User: The target is a winged helix-turn-helix domain-containing protein from Sphingomonas.

Target sequence: MTLGDLRIDPVERRVEREGRAIALLPREYALLLHLARSAGRSIAREELLAAVWGLRFDPGTNVVEVHVSRLRAKLDRGFAAPMLVTDKGRGYRLIARADPQP

Starting nanobody, numbered sequentially along the chain: QVQLVESGGGLVQVGGSLRLSCVVSGSVSNILSEGWYRQAPGKRREMVADIDKNGSPEYAGSVKGRFTISRDNAKKTSYLQMNNVKPEDTGVYYCRLLGDYSYWGQGTQVTVSS

Predicted starting complex, target first:
């Protein structure tokens, strides 16, 4: 699977951005894969809980937010164009193209 | 409102040293890292150095051993110490704050001359 500069190999669970390997823990990988399959769409916290953690209720923790933060640090640190964006009040989105610098 | 203001750019001779500063004003939650990026004419903006919330630095291979990133939390300021500069280091240097969003400064020009 290719999404802009991002390559995801679901068989070997390998992730690369611009040829740089991104080492993800299993839950971080599952989060990335779900966002990538819906690239460009804002995914609500509740959908991520169900899809990635198998939870159909709010656990009362910040587990989604913590994992998004960890994933963003690994995915976007060192790259000028962010790929994991927060849509305030709606959820999270993985964008396929690098935006121009401001 | 979050603002990042770079300073310390200018003309420097090959082999010389220069220190860039980036002052952050405003409130930012969930800071993951702070970094310095540069853009040469006709090239993409690229990472030079980055320091995460735990103080762990990362450098582009072309600057390792010559540049050092550091942070003064009390002053909300990051520094890029550039030593033994080369012509390839010429470009506009931007500071970046990575959090829930990416925040950028306006850039400061560094020109390395013979």
């Amino acid at each position: 699977m290719t999404l802009g500069d991002l390559r995801i190999d679901p068989v070997e669970r390998r992730v690369e951005r611009e040829g740089r390997a991104i080492a993800l823990l299993p839950r971080e990988y599952a989060l990335l894969l779900h966002l990538a399959r819906s690239a460009g769409r804002s995914i609500a916290r509740e959908e991520l809980l169900a899809a990635v953690w198998g939870l159909r209720f709010d656990p009362g923790t910040n587990v989604v937010e913590v994992h998004v933060s960890r994933l963003r640090a690994k995915l976007d640190r060192g790259f000028a164009a962010p790929m994991l964006v927060t849509d305030k009040g709606r959820g999270y989105r993985l964008i396929a193209r690098a935006d121009p610098q401001p | 409102q979050v603002q990042l203001v770079e300073s310390g750019g200018g003309l420097v001779q090959v082999g010389g040293s220069l220190r860039l500063s980036c002052v952050v004003s405003g409130s930012v939650s969930n800071i993951l890292s702070e970094g310095w990026y540069r853009q040469a004419p006709g090239k993409r903006r690229e990472m030079v150095a980055d320091i995460d919330k735990n103080g762990s630095p990362e450098y582009a291979g072309s600057v390792k051993g010559r540049f050092t990133i550091s942070r003064d939390n009390a002053k909300k300021t990051s520094y890029l110490q550039m030593n033994n500069v080369k012509p390839e280091d010429t470009g506009v240097y931007y500071c970046r704050l990575l959090g829930d969003y990416s925040y950028w400064g306006q850039g400061t020009q560094v020109t390395v001359s013979s």

All structures and binding outcomes here come from computation rather than experiment.

What happens in the first step, with the binder mutations Asp50His and Asp52Gly?

Expert: Predicted binding is greatly reduced. In the starting design, both CDR2 aspartates form salt bridges with target Arg77. The variant has no reliable modelled placement, but removing both negative charges beside that arginine is a likely cause. The starting design remains the baseline.

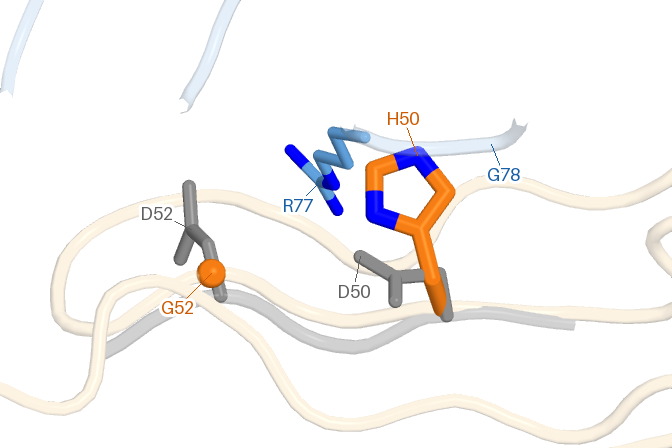
Asp50His and Asp52Gly laid onto the earlier pose near target Arg77 and Gly78, with old side chains gray, new ones orange and target residues blue. The close-ups each come from a single predicted structure, whose polar contacts are dashed; some don't hold up in repeat predictions, and the text doesn't count them.

User: What about Asp50Trp with Tyr101Ser?

Expert: Predicted affinity falls sharply, so neither is kept. Tryptophan puts a bulky, neutral ring where Asp50 pairs with target Arg77, while Tyr101 in CDR3 only grazes target Thr86 and Lys88. The lost charge seems the likelier culprit, though the new contacts are uncertain.

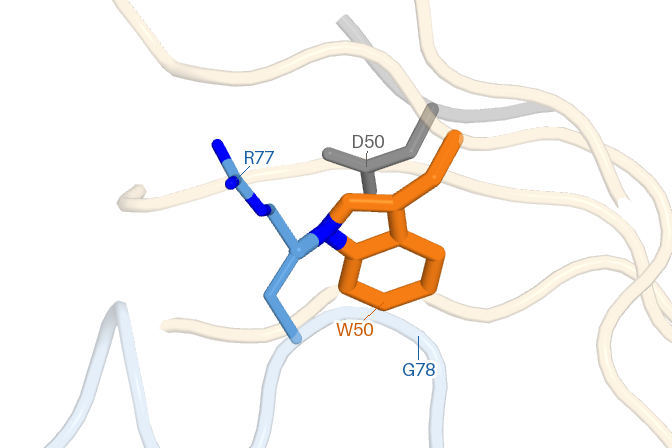
Asp50Trp beside target Arg77 and Gly78.

User: And Asp52Ser with Arg96Lys?

Expert: Predicted binding is essentially unchanged, and the baseline stays. Ser52 gives up the salt bridge to target Arg77, and binder Asp50 loses a backbone hydrogen bond to it. Arg96 hydrogen bonds to the backbone of target Asp76 and Phe79, whereas lysine reaches only Phe79. The charge at 52 appears dispensable, at least in this pairing.

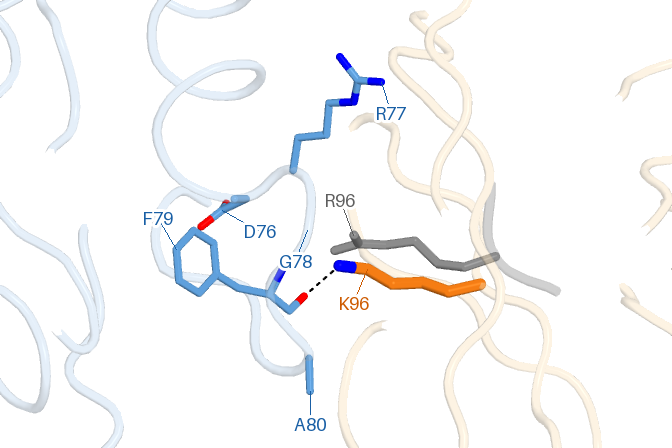
Arg96Lys with target Asp76 through Ala80.

User: How do Glu58Asn and Tyr101Phe fare?

Expert: The modelled interaction gets weaker, and the pair is dropped. Glu58 forms salt bridges with target Arg20 and Arg77, which neutral asparagine cannot do, and phenylalanine removes a hydroxyl at the interface edge. Without a dependable structure, neither mutation can be singled out.

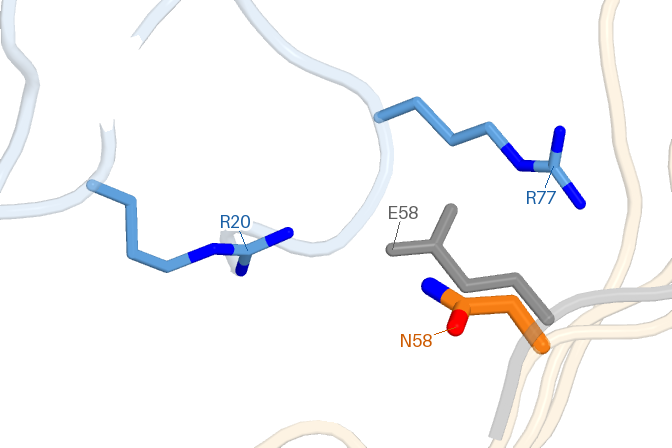
Glu58Asn near target Arg20 and Arg77.

User: What do Asp52Glu and Ser56Thr do?

Expert: They are expected to hurt badly and are not kept. Asp52 pairs with target Arg77, and Ser56 shares a backbone hydrogen bond with it. Both replacements preserve the chemistry but add size, so crowding around the arginine is plausible, although the variant's geometry is unresolved.

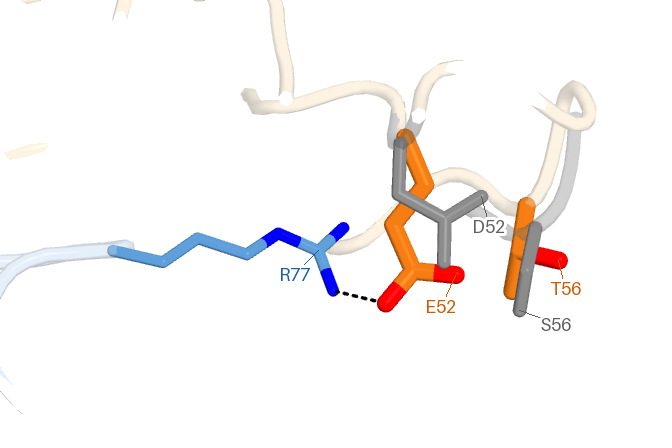
Asp52Glu and Ser56Thr around target Arg77.

User: What comes of Ser33Glu with Leu98Pro?

Expert: This variant is far inferior by the score, leaving the baseline in place. Leu98 rests against target Asp76 and Arg77, while Ser33 in CDR1 only brushes Arg77. No trustworthy complex emerges. Proline removes leucine's reach and restricts the backbone, which may distort CDR3.

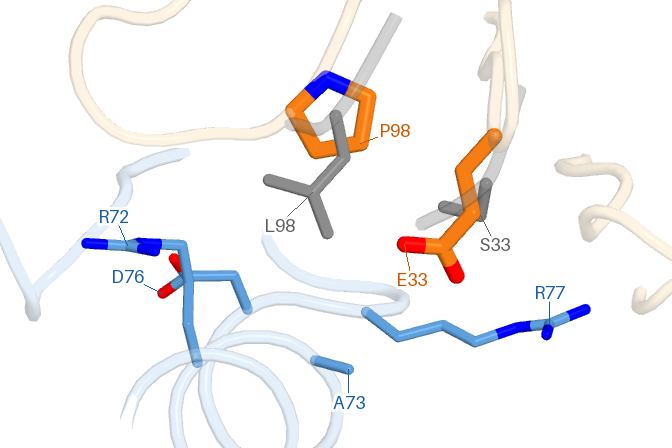
Leu98Pro and Ser33Glu with target Arg72, Ala73, Asp76 and Arg77.

User: And if Leu98Pro comes with Ser33Ala?

Expert: Predicted affinity again falls steeply, and the pair is discarded with its placement unsettled. Two very different residues at 33 give the same result, which points toward the shared proline and the loss of leucine against target Asp76 and Arg77, without proving it.

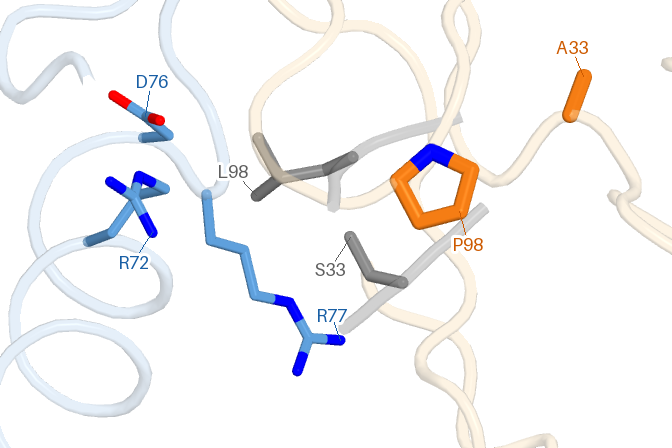
Leu98Pro and Ser33Ala near target Arg72, Asp76 and Arg77.

User: How about Ser33Gly with Glu58Asp?

Expert: The modelled interaction gets much weaker, so the baseline holds. Aspartate keeps the charge that faces target Arg20 and Arg77, but on a shorter arm, and glycine may loosen CDR1. Either could matter, and the prediction is too uncertain to show new contacts.

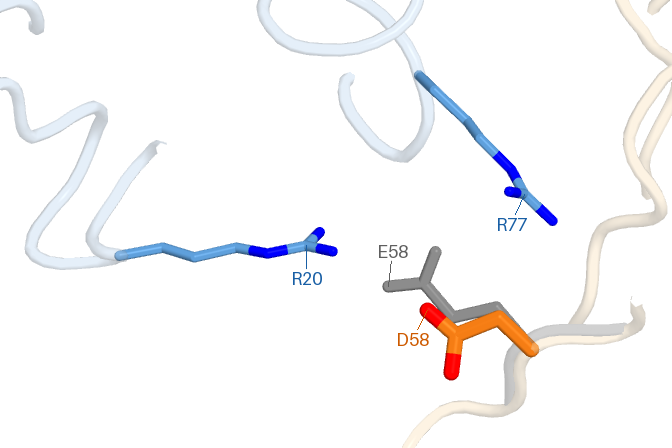
Glu58Asp laid onto the earlier pose beside target Arg20 and Arg77.

User: What happens with Glu58Leu and Asp100Glu?

Expert: Predicted binding is improved, and this becomes the baseline. Leu58 gives up the salt bridges to target Arg20 and Arg77 and only skims them. Position 100 trades its salt bridge with target Arg72 for contact with target Thr86, perhaps through glutamate's longer reach. These contacts do not readily explain the gain.

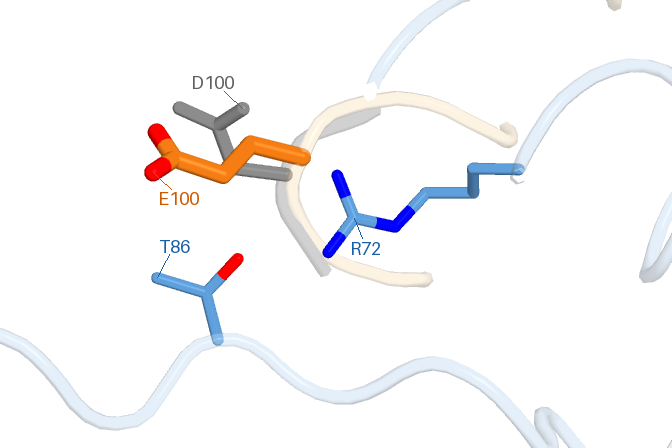
Asp100Glu with target Arg72 and Thr86.

User: From there, what do Ser33Asp and Pro57Leu do?

Expert: Predicted affinity rises, and both are carried forward. Ser33 lies against target Arg77 in the baseline, whereas Asp33 hardly meets it, as is true of either residue at 57. Binder Tyr37 loses a hydrogen bond to the target Gly78 backbone, and Leu98 loses contact with Arg77. Extra negative charge near the arginine might help, but the contacts give no clear reason.

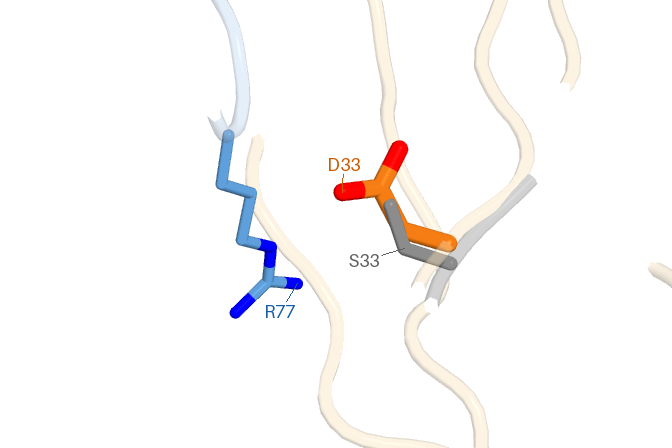
Ser33Asp beside target Arg77.

User: What about Leu32Trp with Leu58Asp?

Expert: Together they are expected to hurt severely, so both are dropped. Leu32 sits against Arg72 and Ala73 on a target helix, and Leu58 now leans on target Arg77. Tryptophan may be too large, and aspartate sacrifices a nonpolar surface, but there is no credible structure to check either idea.

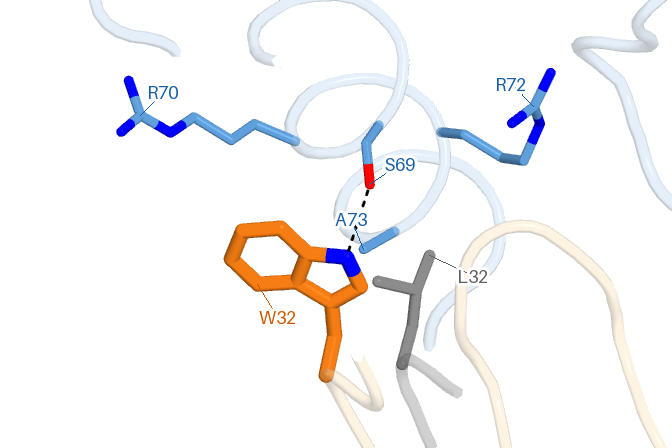
Leu32Trp near target Ser69, Arg70, Arg72 and Ala73.

User: And Gly99Ala with Ser102Ala?

Expert: The modelled interaction gets much stronger, making this the new baseline. Ala102 settles against target Pro82, which serine only grazes, and binder Arg44 gains a salt bridge with target Asp99. Binder position 99 still scarcely reaches target Arg72. A methyl group plausibly suits the nonpolar proline ring, and replacing glycine may steady CDR3, but the credit belongs to the pair.

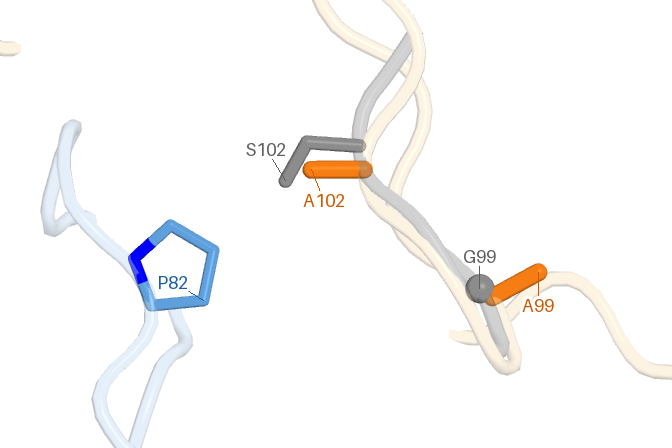
Ser102Ala and Gly99Ala with target Pro82.

User: How does the step with Asp52Trp and Leu58Met go?

Expert: Predicted binding is heavily reduced, and neither is retained. Asp52 and Leu58 both contact target Arg77, and the variant cannot be placed reliably. Since serine at 52 is tolerated in an earlier pairing, tryptophan's bulk is a better suspect than the lost charge, though methionine may contribute.

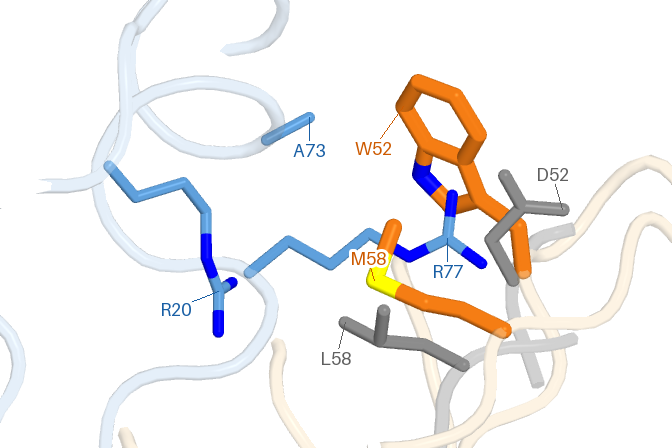
Asp52Trp and Leu58Met near target Arg20, Ala73 and Arg77.

User: What of Leu57Ile with Leu58Pro?

Expert: By the score, the result is far inferior to the baseline, which stays. Leu57 has little contact with target Arg77, while Leu58 lies against it. A beta-branched residue followed by proline could bend this stretch of CDR2 away, although the new arrangement is uncertain.

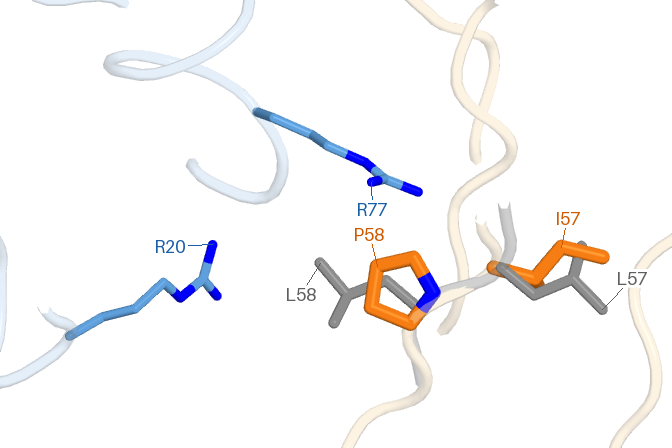
Leu58Pro and Leu57Ile laid onto the earlier pose by target Arg20 and Arg77.

User: How do Leu32Ile and Leu58Phe compare?

Expert: Predicted affinity falls a long way, so both leucines stay. Ile32 keeps the contacts with target Arg72 and Ala73, but Phe58 only brushes target Arg20 and Arg77, and binder Arg44 loses its salt bridge to target Asp99. The rigid ring may fit against Arg77 less well than leucine, though isoleucine is not cleared.

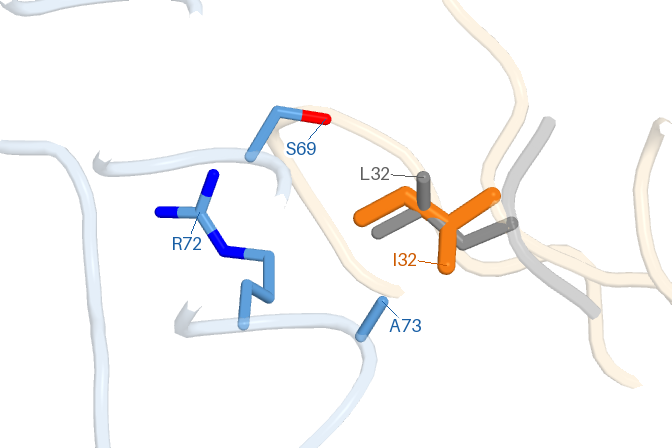
Leu32Ile beside target Ser69, Arg72 and Ala73.

User: And Leu58Phe with Leu98Tyr?

Expert: This pair is expected to hurt greatly too, and is set aside. Leu58 contacts target Arg77, and Leu98 now fits against target Arg72 and Asp76. Aromatic rings may overfill these sites, but no convincing complex shows it. Phe58 appears in both of these losses, never alone.

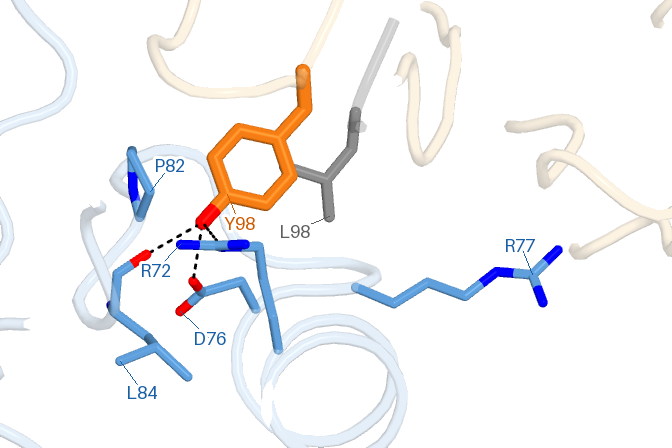
Leu98Tyr among target Arg72, Asp76, Arg77, Pro82 and Leu84.

User: What do Tyr101Thr and Ala102Tyr give?

Expert: A much weaker modelled interaction, so the baseline stands. Tyr102 spreads beyond target Pro82 and hydrogen bonds to the backbone of target Asp76, Phe79 and Ala81. However, binder positions 100 and 101 both lose contact with target Thr86, and Arg44 loses its bridge to target Asp99. Accommodating the large ring may cost more elsewhere than it gains locally.

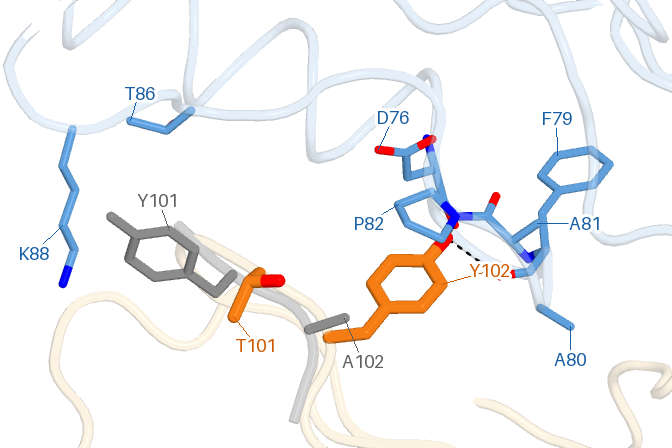
Ala102Tyr and Tyr101Thr with target Asp76, Phe79 through Pro82, Thr86 and Lys88.

User: What about Leu32Phe with Leu57Tyr?

Expert: Predicted binding is sharply reduced, and the pair is not kept. Phe32 adds target Ser69 to the existing contacts with Arg72 and Ala73, while Tyr57, like leucine, hardly reaches target Arg77. Binder Tyr101 loses contact with target Thr86, suggesting a shifted fit, but the contacts do not explain so large a drop.

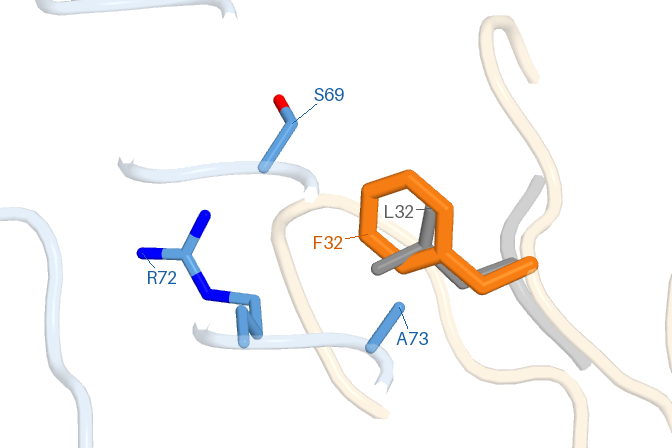
Leu32Phe against target Ser69, Arg72 and Ala73.

User: Which design is best overall?

Expert: The one carrying Ser33Asp, Pro57Leu, Glu58Leu, Gly99Ala, Asp100Glu and Ser102Ala. It is far superior to the start by the score, and its interface is predicted with confidence.

Final sequence: QVQLVESGGGLVQVGGSLRLSCVVSGSVSNILDEGWYRQAPGKRREMVADIDKNGSLLYAGSVKGRFTISRDNAKKTSYLQMNNVKPEDTGVYYCRLLAEYAYWGQGTQVTVSS

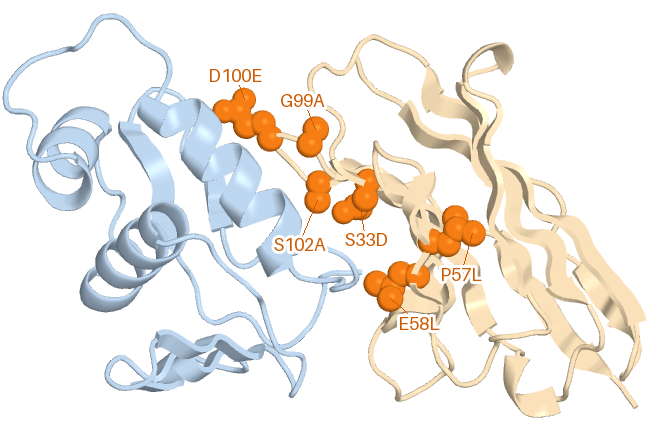
The whole final complex, with the target pale blue, the binder pale orange and side chains that differ from the start as orange spheres.

User: What does this target want from a binder?

Expert: The predictions favor surrounding target Arg77 with compact acidic and nonpolar side chains. Binder Asp50 and Asp52 form salt bridges with it, Ser56 adds a backbone hydrogen bond, and Asp33 and Leu58 rest against it in the final model. Not every charge appears necessary, since serine can stand in at 52 in one pairing and leucine replaces the acid at 58.

Along the target helix, they favor leucines at binder positions 32 and 98, covering target Arg72, Ala73 and Asp76. The target loop from Gly78 to Ala80 meets the binder's framework through Tyr37, Arg45, Met47 and Trp104, while binder Arg96 bonds to the target Phe79 backbone and binder Arg44 pairs with target Asp99. In CDR3, the favored pattern is Glu100 and Tyr101 against target Thr86, flanked by small alanines at 99 and 102, the latter on target Pro82.

The predictions disfavor variants that replace Asp50, enlarge position 52, put proline at 58 or 98, put aspartate at 58, or add aromatic rings at 32, 58, 98 or 102. Because every step pairs two mutations, these preferences are inferences, but together they favor a close fit of modest side chains over added bulk.